A Tyrosine Among Charges: Designing a Helical Minibinder for an HhH-GPD Domain

A tyrosine on a target helix is the landmark of this binding site. Its aromatic ring offers a broad, largely apolar surface, yet charged residues stand close by, so a binder must satisfy both greasy and charged neighbors. The target is an HhH-GPD domain-containing protein from Parvarchaeum; this fold is best known from DNA repair glycosylases. The binder is a minibinder of 68 residues. These structures and binding effects are all computed estimates, and only experiments could confirm them.

Target sequence: MKDNELKLFGSEIKTEAERFAKLCKKGKRWGGNAVLIILDSCLDSTGLNYFTVVLPKVNYFREKYIKSGKVLNCSDFSKINKNELLTLFKNKRVWAAMKEICKVISKKDPKKSEIEALKEWAKNADPFKFKEDEIGRIKGVGLSTFQYLRIQSGVDTIMPDKVIMNWITRNFKPLKNPYECISEGMKISKRYGISQTELCWSIWIKESGELNRIKIE

Starting binder sequence: MSMSEEEREKELRLAKQLLMFQIQDVEQIIQQIKDSGGNGEINEELMEDLMELMMLIMKTIMEIIRLL

Backbone model:
Amino acid sequence: MKDNELKLFGSEIKTEAERFAKLCKKGKRWGGNAVLIILDSCLDSTGLNYFTVVLPKVNYFREKYIKSGKVLNCSDFSKINKNELLTLFKNKRVWAAMKEICKVISKKDPKKSEIEALKEWAKNADPFKFKEDEIGRIKGVGLSTFQYLRIQSGVDTIMPDKVIMNWITRNFKPLKNPYECISEGMKISKRYGISQTELCWSIWIKESGELNRIKIE
Amino acid sequence: MSMSEEEREKELRLAKQLLMFQIQDVEQIIQQIKDSGGNGEINEELMEDLMELMMLIMKTIMEIIRLL
């Protein structure tokens, strides 16, 4: 029993994956800053290397706009000049999607923090009806991005991105579609006694080749 | 009036970092052009994106020079 999850990834990957998964479960990615969580999710939607491309851009945004106090919350995102955003990442679709997600969160219950609003949305959101969801129907928000935002908002689930789907196909069975990826990922997580979120982080860390970089940080 | 040395060094570091991100964006656009297989509409849009990015890169370089 103890060896099932170690056979799958090894202890070093498991340690780091558990760390990321715990932060996700607690809503503590990026210290619980909703703007940074949304940015992380939107940048990740492009398929760029998460650890070498996405994370550095999110850190830049944190330093330039969050730590300076220029952006305090989701409604402040609209204050950033479009050319500054395109200077950070030349992708209009990503910024348009982020703007719309920020608008949805900024209009939630003012008695709740934005991370609480994200957690409430994520708990109630249905990936099998994501195109009817207030965030899922936003142009530029695909099922993968939708699920990743839910993971970062504390939901134990599977992101059916290319990396996860390819890993499951190679090690378990062919997948017909991303919805089957979610279902099969849940079965695998039960089989090995790890959370779905931990399974995703284990696969992402393993397939990235960046374990040594992550361990030092 | 004058920026503190510490603030100047931080802004310079951030500007240099931004230039590296923009170079990554250039490489991505070039790869997308290669992957388009000669599709004229896709290439025209990507070329427009590349031209706009080159102007943003110039602004970043000018900011780096200003901070030296």

The landmark is the target's Tyr60. In the starting design, helix 1 of the binder lays Leu14, Leu18 and Phe21 against it. Phe21 also reaches the target's Pro56, Lys57 and Leu88. Around this apolar center run charge pairs: binder Glu11 with target Lys64, binder Arg13 with target Glu63, and binder Asp25 with target Lys57. From helix 2, binder Asp49 and Glu52 both pair with target Lys90, while binder Leu56 rests on target Leu86. The starting design is the first reference. Each mutant below is built on the current reference and replaces it only if predicted to be better.

1. Applied to the reference, p.Lys10Glu, p.Phe21Leu, p.Glu48Lys and p.Leu56Phe together are predicted to favor binding. The mutant becomes the new reference, carrying all four mutations. On helix 1, residue 10 goes from a slight touch on target Glu63 to a like charge beside it. Leu21 keeps target Pro56, Lys57 and Tyr60 but gives up Leu88. On helix 2, Phe56 extends from target Leu86 to Thr87 and Lys90, while residue 48 has no steady contact before or after. Nearby, binder Gln17 now rests on Tyr60, and Gln22 exchanges packing on Thr87 for a side-chain hydrogen bond to that residue's backbone. Binder Asp25 keeps its salt bridge to Lys57 but loses its contacts with Phe89 and the backbone of Lys90. With gains and losses mixed, the contacts do not show which mutation matters.

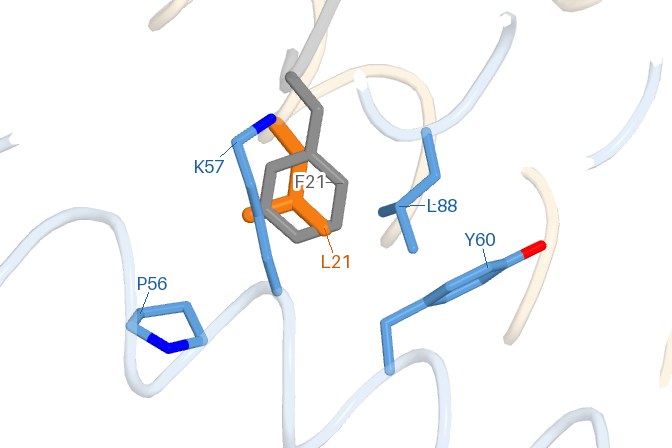
The p.Phe21Leu mutation near target Pro56, Lys57, Tyr60 and Leu88, with the old side chain in gray, the new one in orange and target residues in blue. These views use one predicted model apiece and draw its polar contacts as dashes; a bond that most other predictions lack is treated as absent in the text.

2. The interface predicted for p.Gln17Asn, p.Leu18Pro, p.Gln22Leu and p.Glu52Lys against the target is likely far worse than that of the reference, which stays in place. Before the change, binder Gln17 and Leu18 both lie on target Tyr60, with Leu18 also covering Thr87 and Leu88. Gln22 hydrogen-bonds to the backbone of Thr87, and Glu52 forms a salt bridge with Lys90. The mutant cannot be placed on the target with confidence, so its new contacts cannot be read. A likely contributor is proline, which fits poorly in the middle of a helix, here the very helix that covers Tyr60.

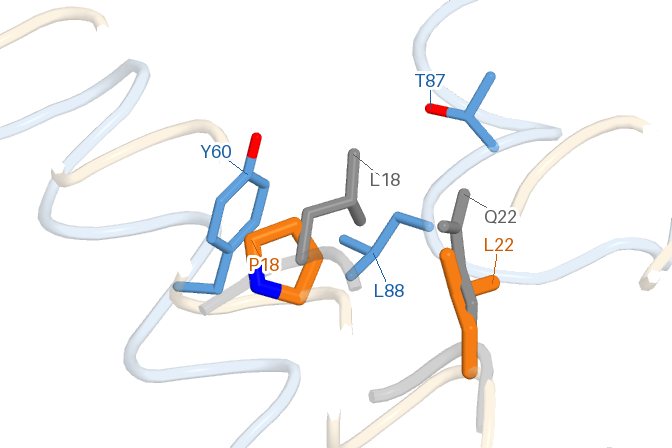
The p.Leu18Pro and p.Gln22Leu mutations, laid onto the earlier design's pose, near target Tyr60, Thr87 and Leu88.

3. Flagging p.Glu11Gly, p.Leu14Val and p.Leu18Tyr: this mutant is probably much looser than the reference, by prediction, and is set aside. All three positions face the target from helix 1. In the reference, Glu11 pairs with target Lys64, Leu14 packs against Tyr60, Glu63 and Lys64, and Leu18 covers Tyr60, Thr87 and Leu88. The model offers no dependable placement for the mutant. One plausible reason is that glycine has no side chain, and so no negative charge to offer Lys64. The changes at 14 and 18 may matter as much, since nothing here separates them.

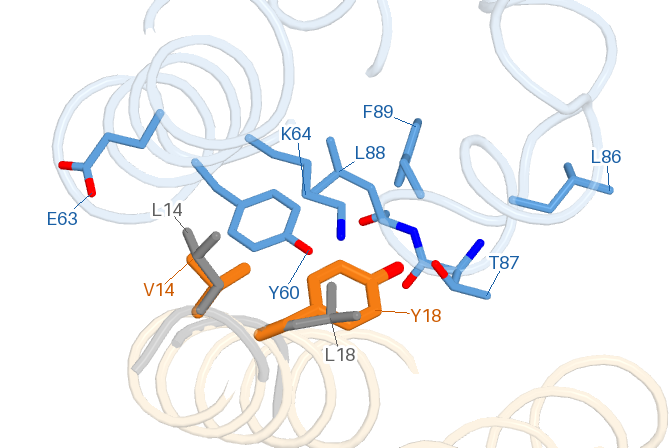
The p.Leu18Tyr and p.Leu14Val mutations, laid onto the earlier design's pose, near target Tyr60, Glu63, Lys64, Leu86, Thr87, Leu88 and Phe89.

4. It would seem that p.Leu18Glu, p.Glu52Gln and p.Phe56Leu leave the predicted affinity for the target much lower, so the reference is unchanged. Leu18 sits at the apolar center, on target Tyr60, Thr87 and Leu88. On helix 2, Glu52 packs against and pairs with Lys90, and Phe56 spans Leu86, Thr87 and Lys90. How the mutant would sit on the target is too uncertain to describe. The probable difficulty is a charged glutamate where the apolar leucine meets Tyr60 and Leu88, although glutamine at 52 also gives up the charge that faces Lys90.

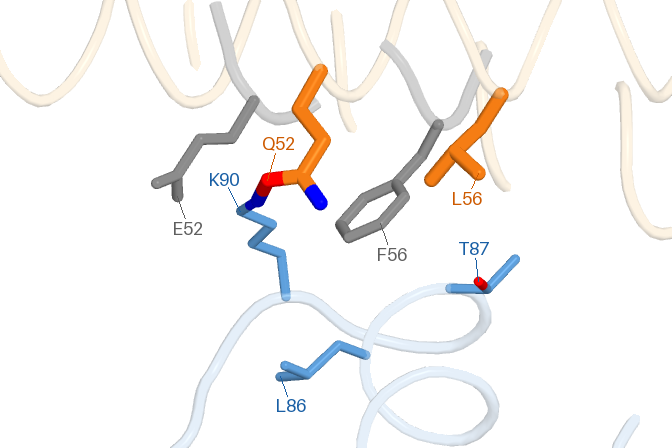
The p.Phe56Leu and p.Glu52Gln mutations near target Leu86, Thr87 and Lys90.

5. Applied to the reference, p.Glu11Lys, p.Gln17Asn, p.Leu18Met and p.Phe56Leu are predicted to disfavor binding strongly, and none is carried forward. This time the contacts can be followed. Asn17 still rests on target Tyr60, and Met18 keeps Tyr60, Thr87 and Leu88. Lys11, however, has no steady partner where Glu11 had its salt bridge with Lys64, and Leu56 makes only slight contact with Leu86 and Thr87. Elsewhere, binder Gln22 loses its hydrogen bond to the backbone of Thr87, and Asp49 no longer packs against Lys90. The charge reversal at 11 is a reasonable suspect, because lysine cannot pair with another lysine.

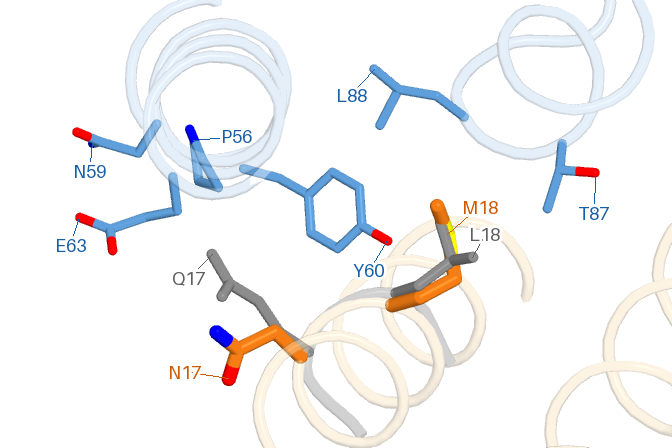
The p.Leu18Met and p.Gln17Asn mutations near target Pro56, Asn59, Tyr60, Glu63, Thr87 and Leu88.

6. The interface predicted for p.Gln17Met, p.Gln28Ile and p.Met58Ala against the target is likely better than that of the reference. The mutant becomes the new reference, with all three mutations added to the earlier four. Met17 stays on target Tyr60, as Gln17 did. Ile28, further along helix 1, packs properly against target Val53, which Gln28 only grazed. Residue 58 on helix 2 has no steady contact in either form, and Phe56 lets go of Lys90. The gain may come from apolar side chains replacing polar ones beside Tyr60 and Val53, though the mutations are not tested separately.

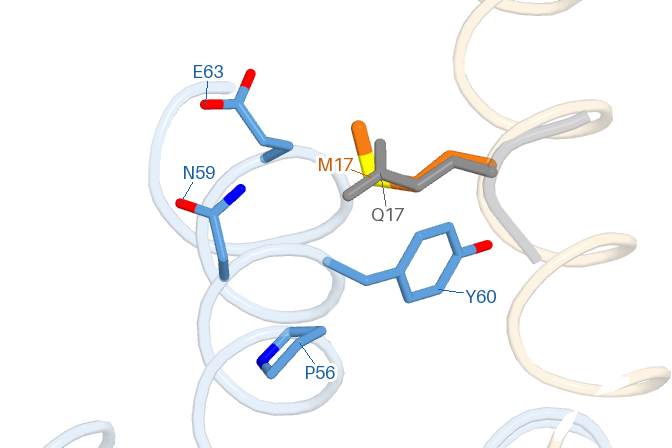
The p.Gln17Met mutation near target Pro56, Asn59, Tyr60 and Glu63.

7. Flagging p.Met17Ile, p.Leu21Tyr, p.Asp25Glu and p.Ile28Leu: this mutant is predicted to be probably far looser than the reference, which remains as it was. Met17 and Leu21 both pack against target Tyr60, with Leu21 also on Pro56 and Lys57. Asp25 pairs with Lys57, and Ile28 covers Val53. No trustworthy arrangement emerges for the mutant. Three of the mutations are conservative: two exchange one apolar side chain for another, and glutamate keeps the charge of aspartate. Tyrosine at 21 is the sharpest change, bringing a bulkier ring and a polar hydroxyl, and may be the main problem, but the set does not isolate it.

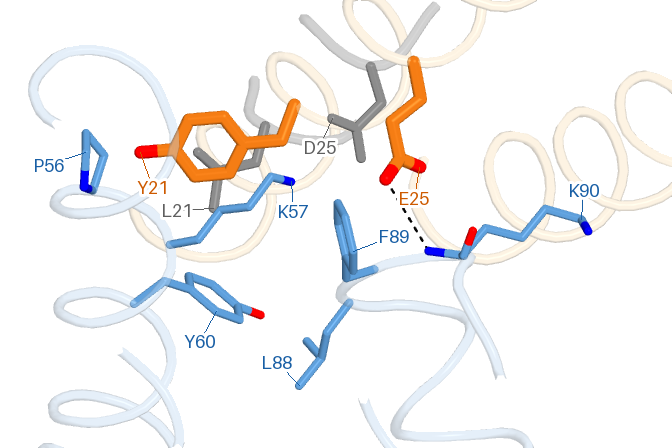
The p.Leu21Tyr and p.Asp25Glu mutations near target Pro56, Lys57, Tyr60, Leu88, Phe89 and Lys90.

8. It would seem that p.Gln24Ile, p.Asp25Phe, p.Asp49Val and p.Phe56Asn leave the predicted affinity for the target far lower, and the reference stands. Gln24 packs on target Val53 and hydrogen-bonds through its side chain to the backbone of Thr52. Asp25 and Asp49 form salt bridges with Lys57 and Lys90, while Phe56 covers Leu86 and Thr87. The mutant's position on the target is unresolved. A fitting inference is that phenylalanine and valine, being uncharged, leave both lysines without these partners.

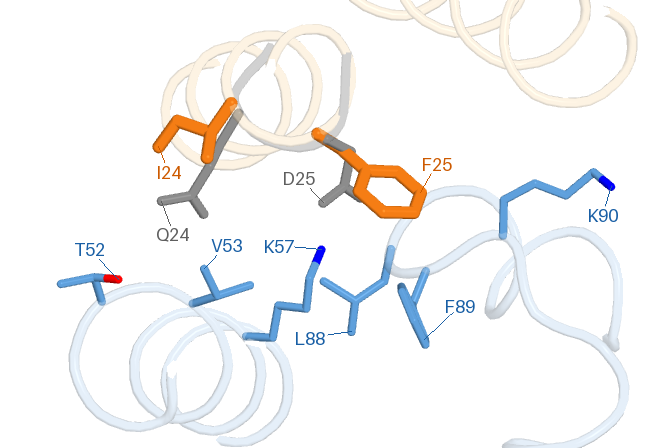
The p.Asp25Phe and p.Gln24Ile mutations, laid onto the earlier design's pose, near target Thr52, Val53, Lys57, Leu88, Phe89 and Lys90.

9. Applied to the reference, p.Met20Ala, p.Met51Arg and p.Phe56Leu are together predicted to be roughly binding-neutral, so the reference is kept. Residues 20 and 51 have no steady target contact before or after. At 56, leucine holds target Thr87, loses Leu86 and picks up Lys90. The likely reading is that leucine, though smaller and not aromatic, is still apolar enough to serve at this edge of the site.

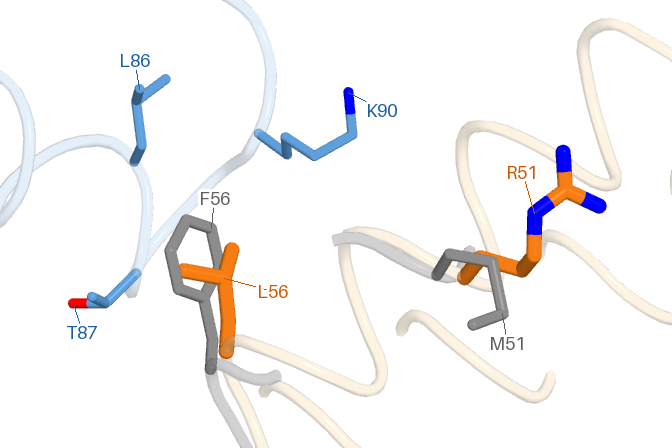
The p.Phe56Leu and p.Met51Arg mutations near target Leu86, Thr87 and Lys90.

10. The interface predicted for p.Leu14Trp, p.Leu21Tyr and p.Asp49Gly against the target is likely far worse than that of the reference, which is retained. Leu14 nestles among target Tyr60, Glu63 and Lys64, Leu21 lies on Pro56, Lys57 and Tyr60, and Asp49 pairs with Lys90. The mutant gives no pose firm enough to interpret. Size offers one possible reason: tryptophan and tyrosine are both much bulkier than the leucines they replace, on the same face of helix 1. Glycine at 49 also removes a charge, so the blame cannot be assigned.

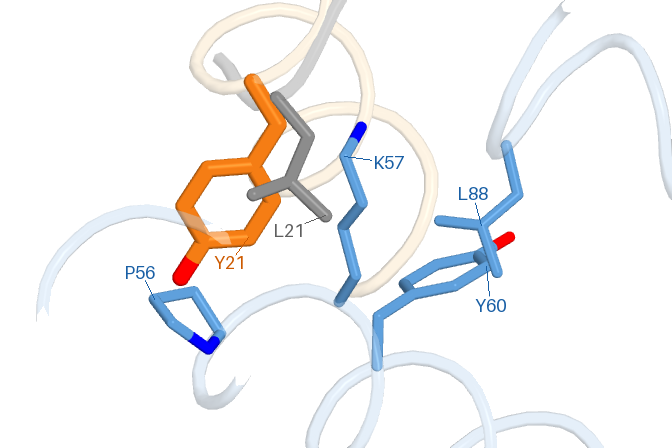
The p.Leu21Tyr mutation, laid onto the earlier design's pose, near target Pro56, Lys57, Tyr60 and Leu88.

11. Flagging p.Glu41Ala, p.Asn43Val and p.Met55Gln: by prediction, this mutant is probably about as tight as the reference, which does not change. All three residues lie on helix 2, and none has a steady target contact in either form. The mutations alter charge and polarity, but apparently where the target does not feel them.

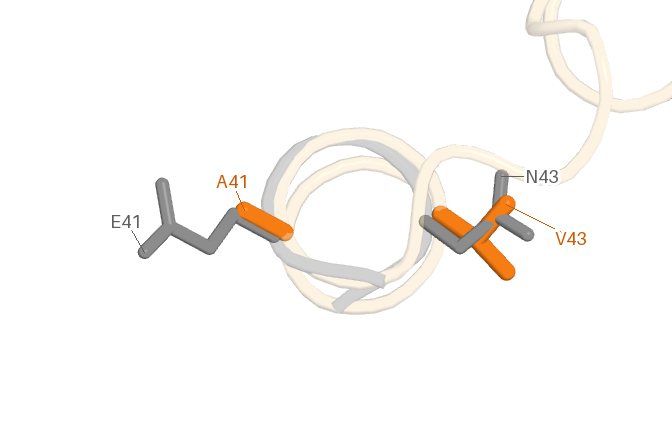
The p.Glu41Ala and p.Asn43Val mutations, with no target residue close enough to be drawn.

12. It would seem that p.Ser2Asn, p.Ile42Lys and p.Leu53Gln leave the predicted affinity for the target about where it was, and the reference is kept. Residue 2, in the loop before helix 1, and residue 42, on helix 2, touch nothing steadily before or after. Gln53 gains a slight brush with target Lys90, and the unmutated Phe56 now packs there too. These additions are small and bring no new charge pair, which may be why little changes.

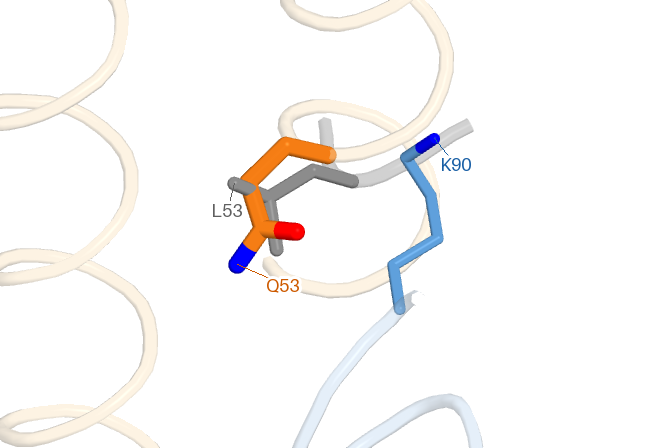
The p.Leu53Gln mutation near target Lys90.

13. Applied to the reference, p.Phe56Leu, p.Lys59Ala and p.Glu63Lys are predicted to be close to binding-neutral, and the reference stays. Leu56 keeps target Thr87 but loses Leu86. Residue 59 has no steady contact in either form. The binder's own residue 63, near the end of helix 2, had none as glutamate; as lysine it comes near target Lys64, a like charge. Any cost of that repulsion is presumably small, as the overall prediction barely moves.

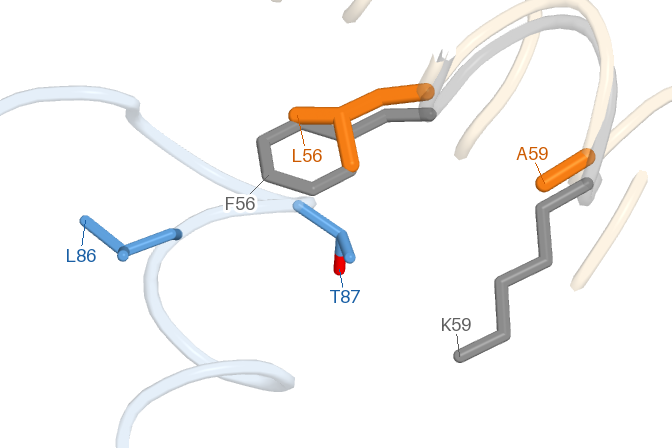
The p.Phe56Leu and p.Lys59Ala mutations near target Leu86 and Thr87.

14. The interface predicted for p.Glu11Arg, p.Arg13Tyr, p.Leu14Ile and p.Leu21Arg against the target is likely far worse than that of the reference, which holds its place. Glu11 and Arg13 form salt bridges with target Lys64 and Glu63, and Leu14 and Leu21 share Tyr60. The model cannot settle on a binding arrangement for the mutant. Charge offers a plausible explanation: arginine at 11 faces a lysine, tyrosine at 13 cannot pair with Glu63 as arginine does, and arginine at 21 sits near Lys57.

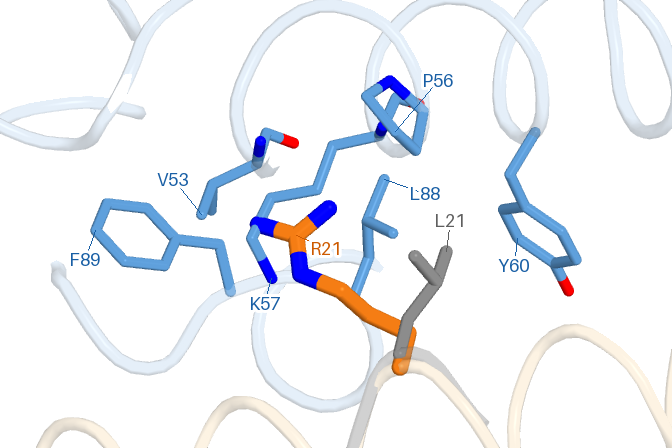
The p.Leu21Arg mutation, laid onto the earlier design's pose, near target Val53, Pro56, Lys57, Tyr60, Leu88 and Phe89.

15. Flagging p.Ala15Ser, p.Asn39Asp and p.Ile42Lys: this mutant is predicted to be probably indistinguishable from the reference, which again stays as it is. Residue 15 on helix 1, residue 39 in the loop between the helices and residue 42 on helix 2 all lack steady target contacts before and after. With no partner within reach, the added polarity and charge have little to act on.

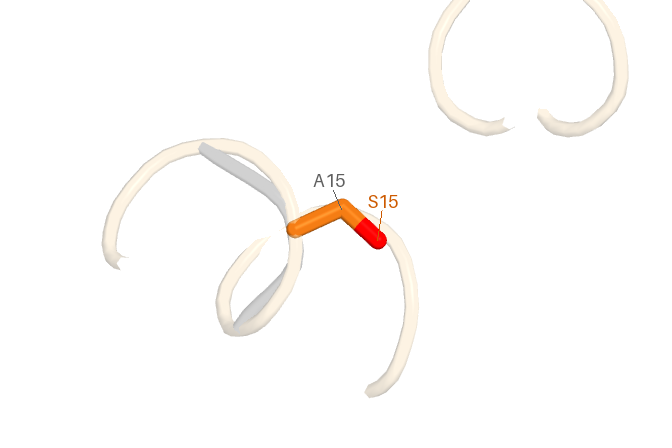
The p.Ala15Ser mutation, with no target residue close enough to be drawn.

The best design overall is therefore the mutant of paragraph 6. It carries p.Lys10Glu, p.Gln17Met, p.Phe21Leu, p.Gln28Ile, p.Glu48Lys, p.Leu56Phe and p.Met58Ala, and is predicted to bind far better than the starting design.

Final binder sequence: MSMSEEEREEELRLAKMLLMLQIQDVEIIIQQIKDSGGNGEINEELMKDLMELMMFIAKTIMEIIRLL

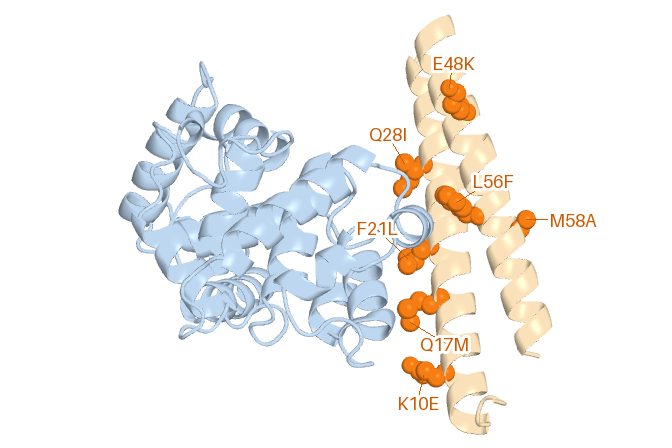
The whole final complex, with the target in pale blue, the binder in pale orange and the side chains that differ from the start as orange spheres.

What does this target want from a binder? The predictions favor a helix that covers target Tyr60 with apolar side chains of moderate size: leucine at 14, 18 and 21, and methionine at 17. Isoleucine at 28 extends this surface to Val53. Every mutant that changes 14, 18 or 21 in the improved designs is predicted to do far worse, whether the newcomer is bulky, charged or, at 14, merely a different aliphatic. Those changes always come in company, however, and methionine at 18 keeps its contacts, so it may be blameless.

Around that center, the predictions favor matched charges: glutamate at 11 for Lys64, arginine at 13 for Glu63, aspartate at 25 for Lys57, and acids at 49 and 52 for Lys90. Neutral or reversed replacements at these positions appear only in mutants predicted to be far worse, as does the longer glutamate at 25, so keeping the original residues is the cautious choice. Glutamines at 22 and 24 add side-chain hydrogen bonds to the target's backbone and also merit keeping, though their own worth is not isolated.

Position 56 is more forgiving. Phenylalanine and leucine look interchangeable in the final design, while asparagine is seen only in a failing combination. Positions without steady contacts, such as 15, 41, 42, 43 and 55, accept varied side chains with little predicted effect, and are better places to adjust other properties than to seek affinity. Above all, the predictions advise against putting charge or a bulky ring into the Tyr60 surface, proline into the helix that covers it, or a positive side chain opposite the target's lysines.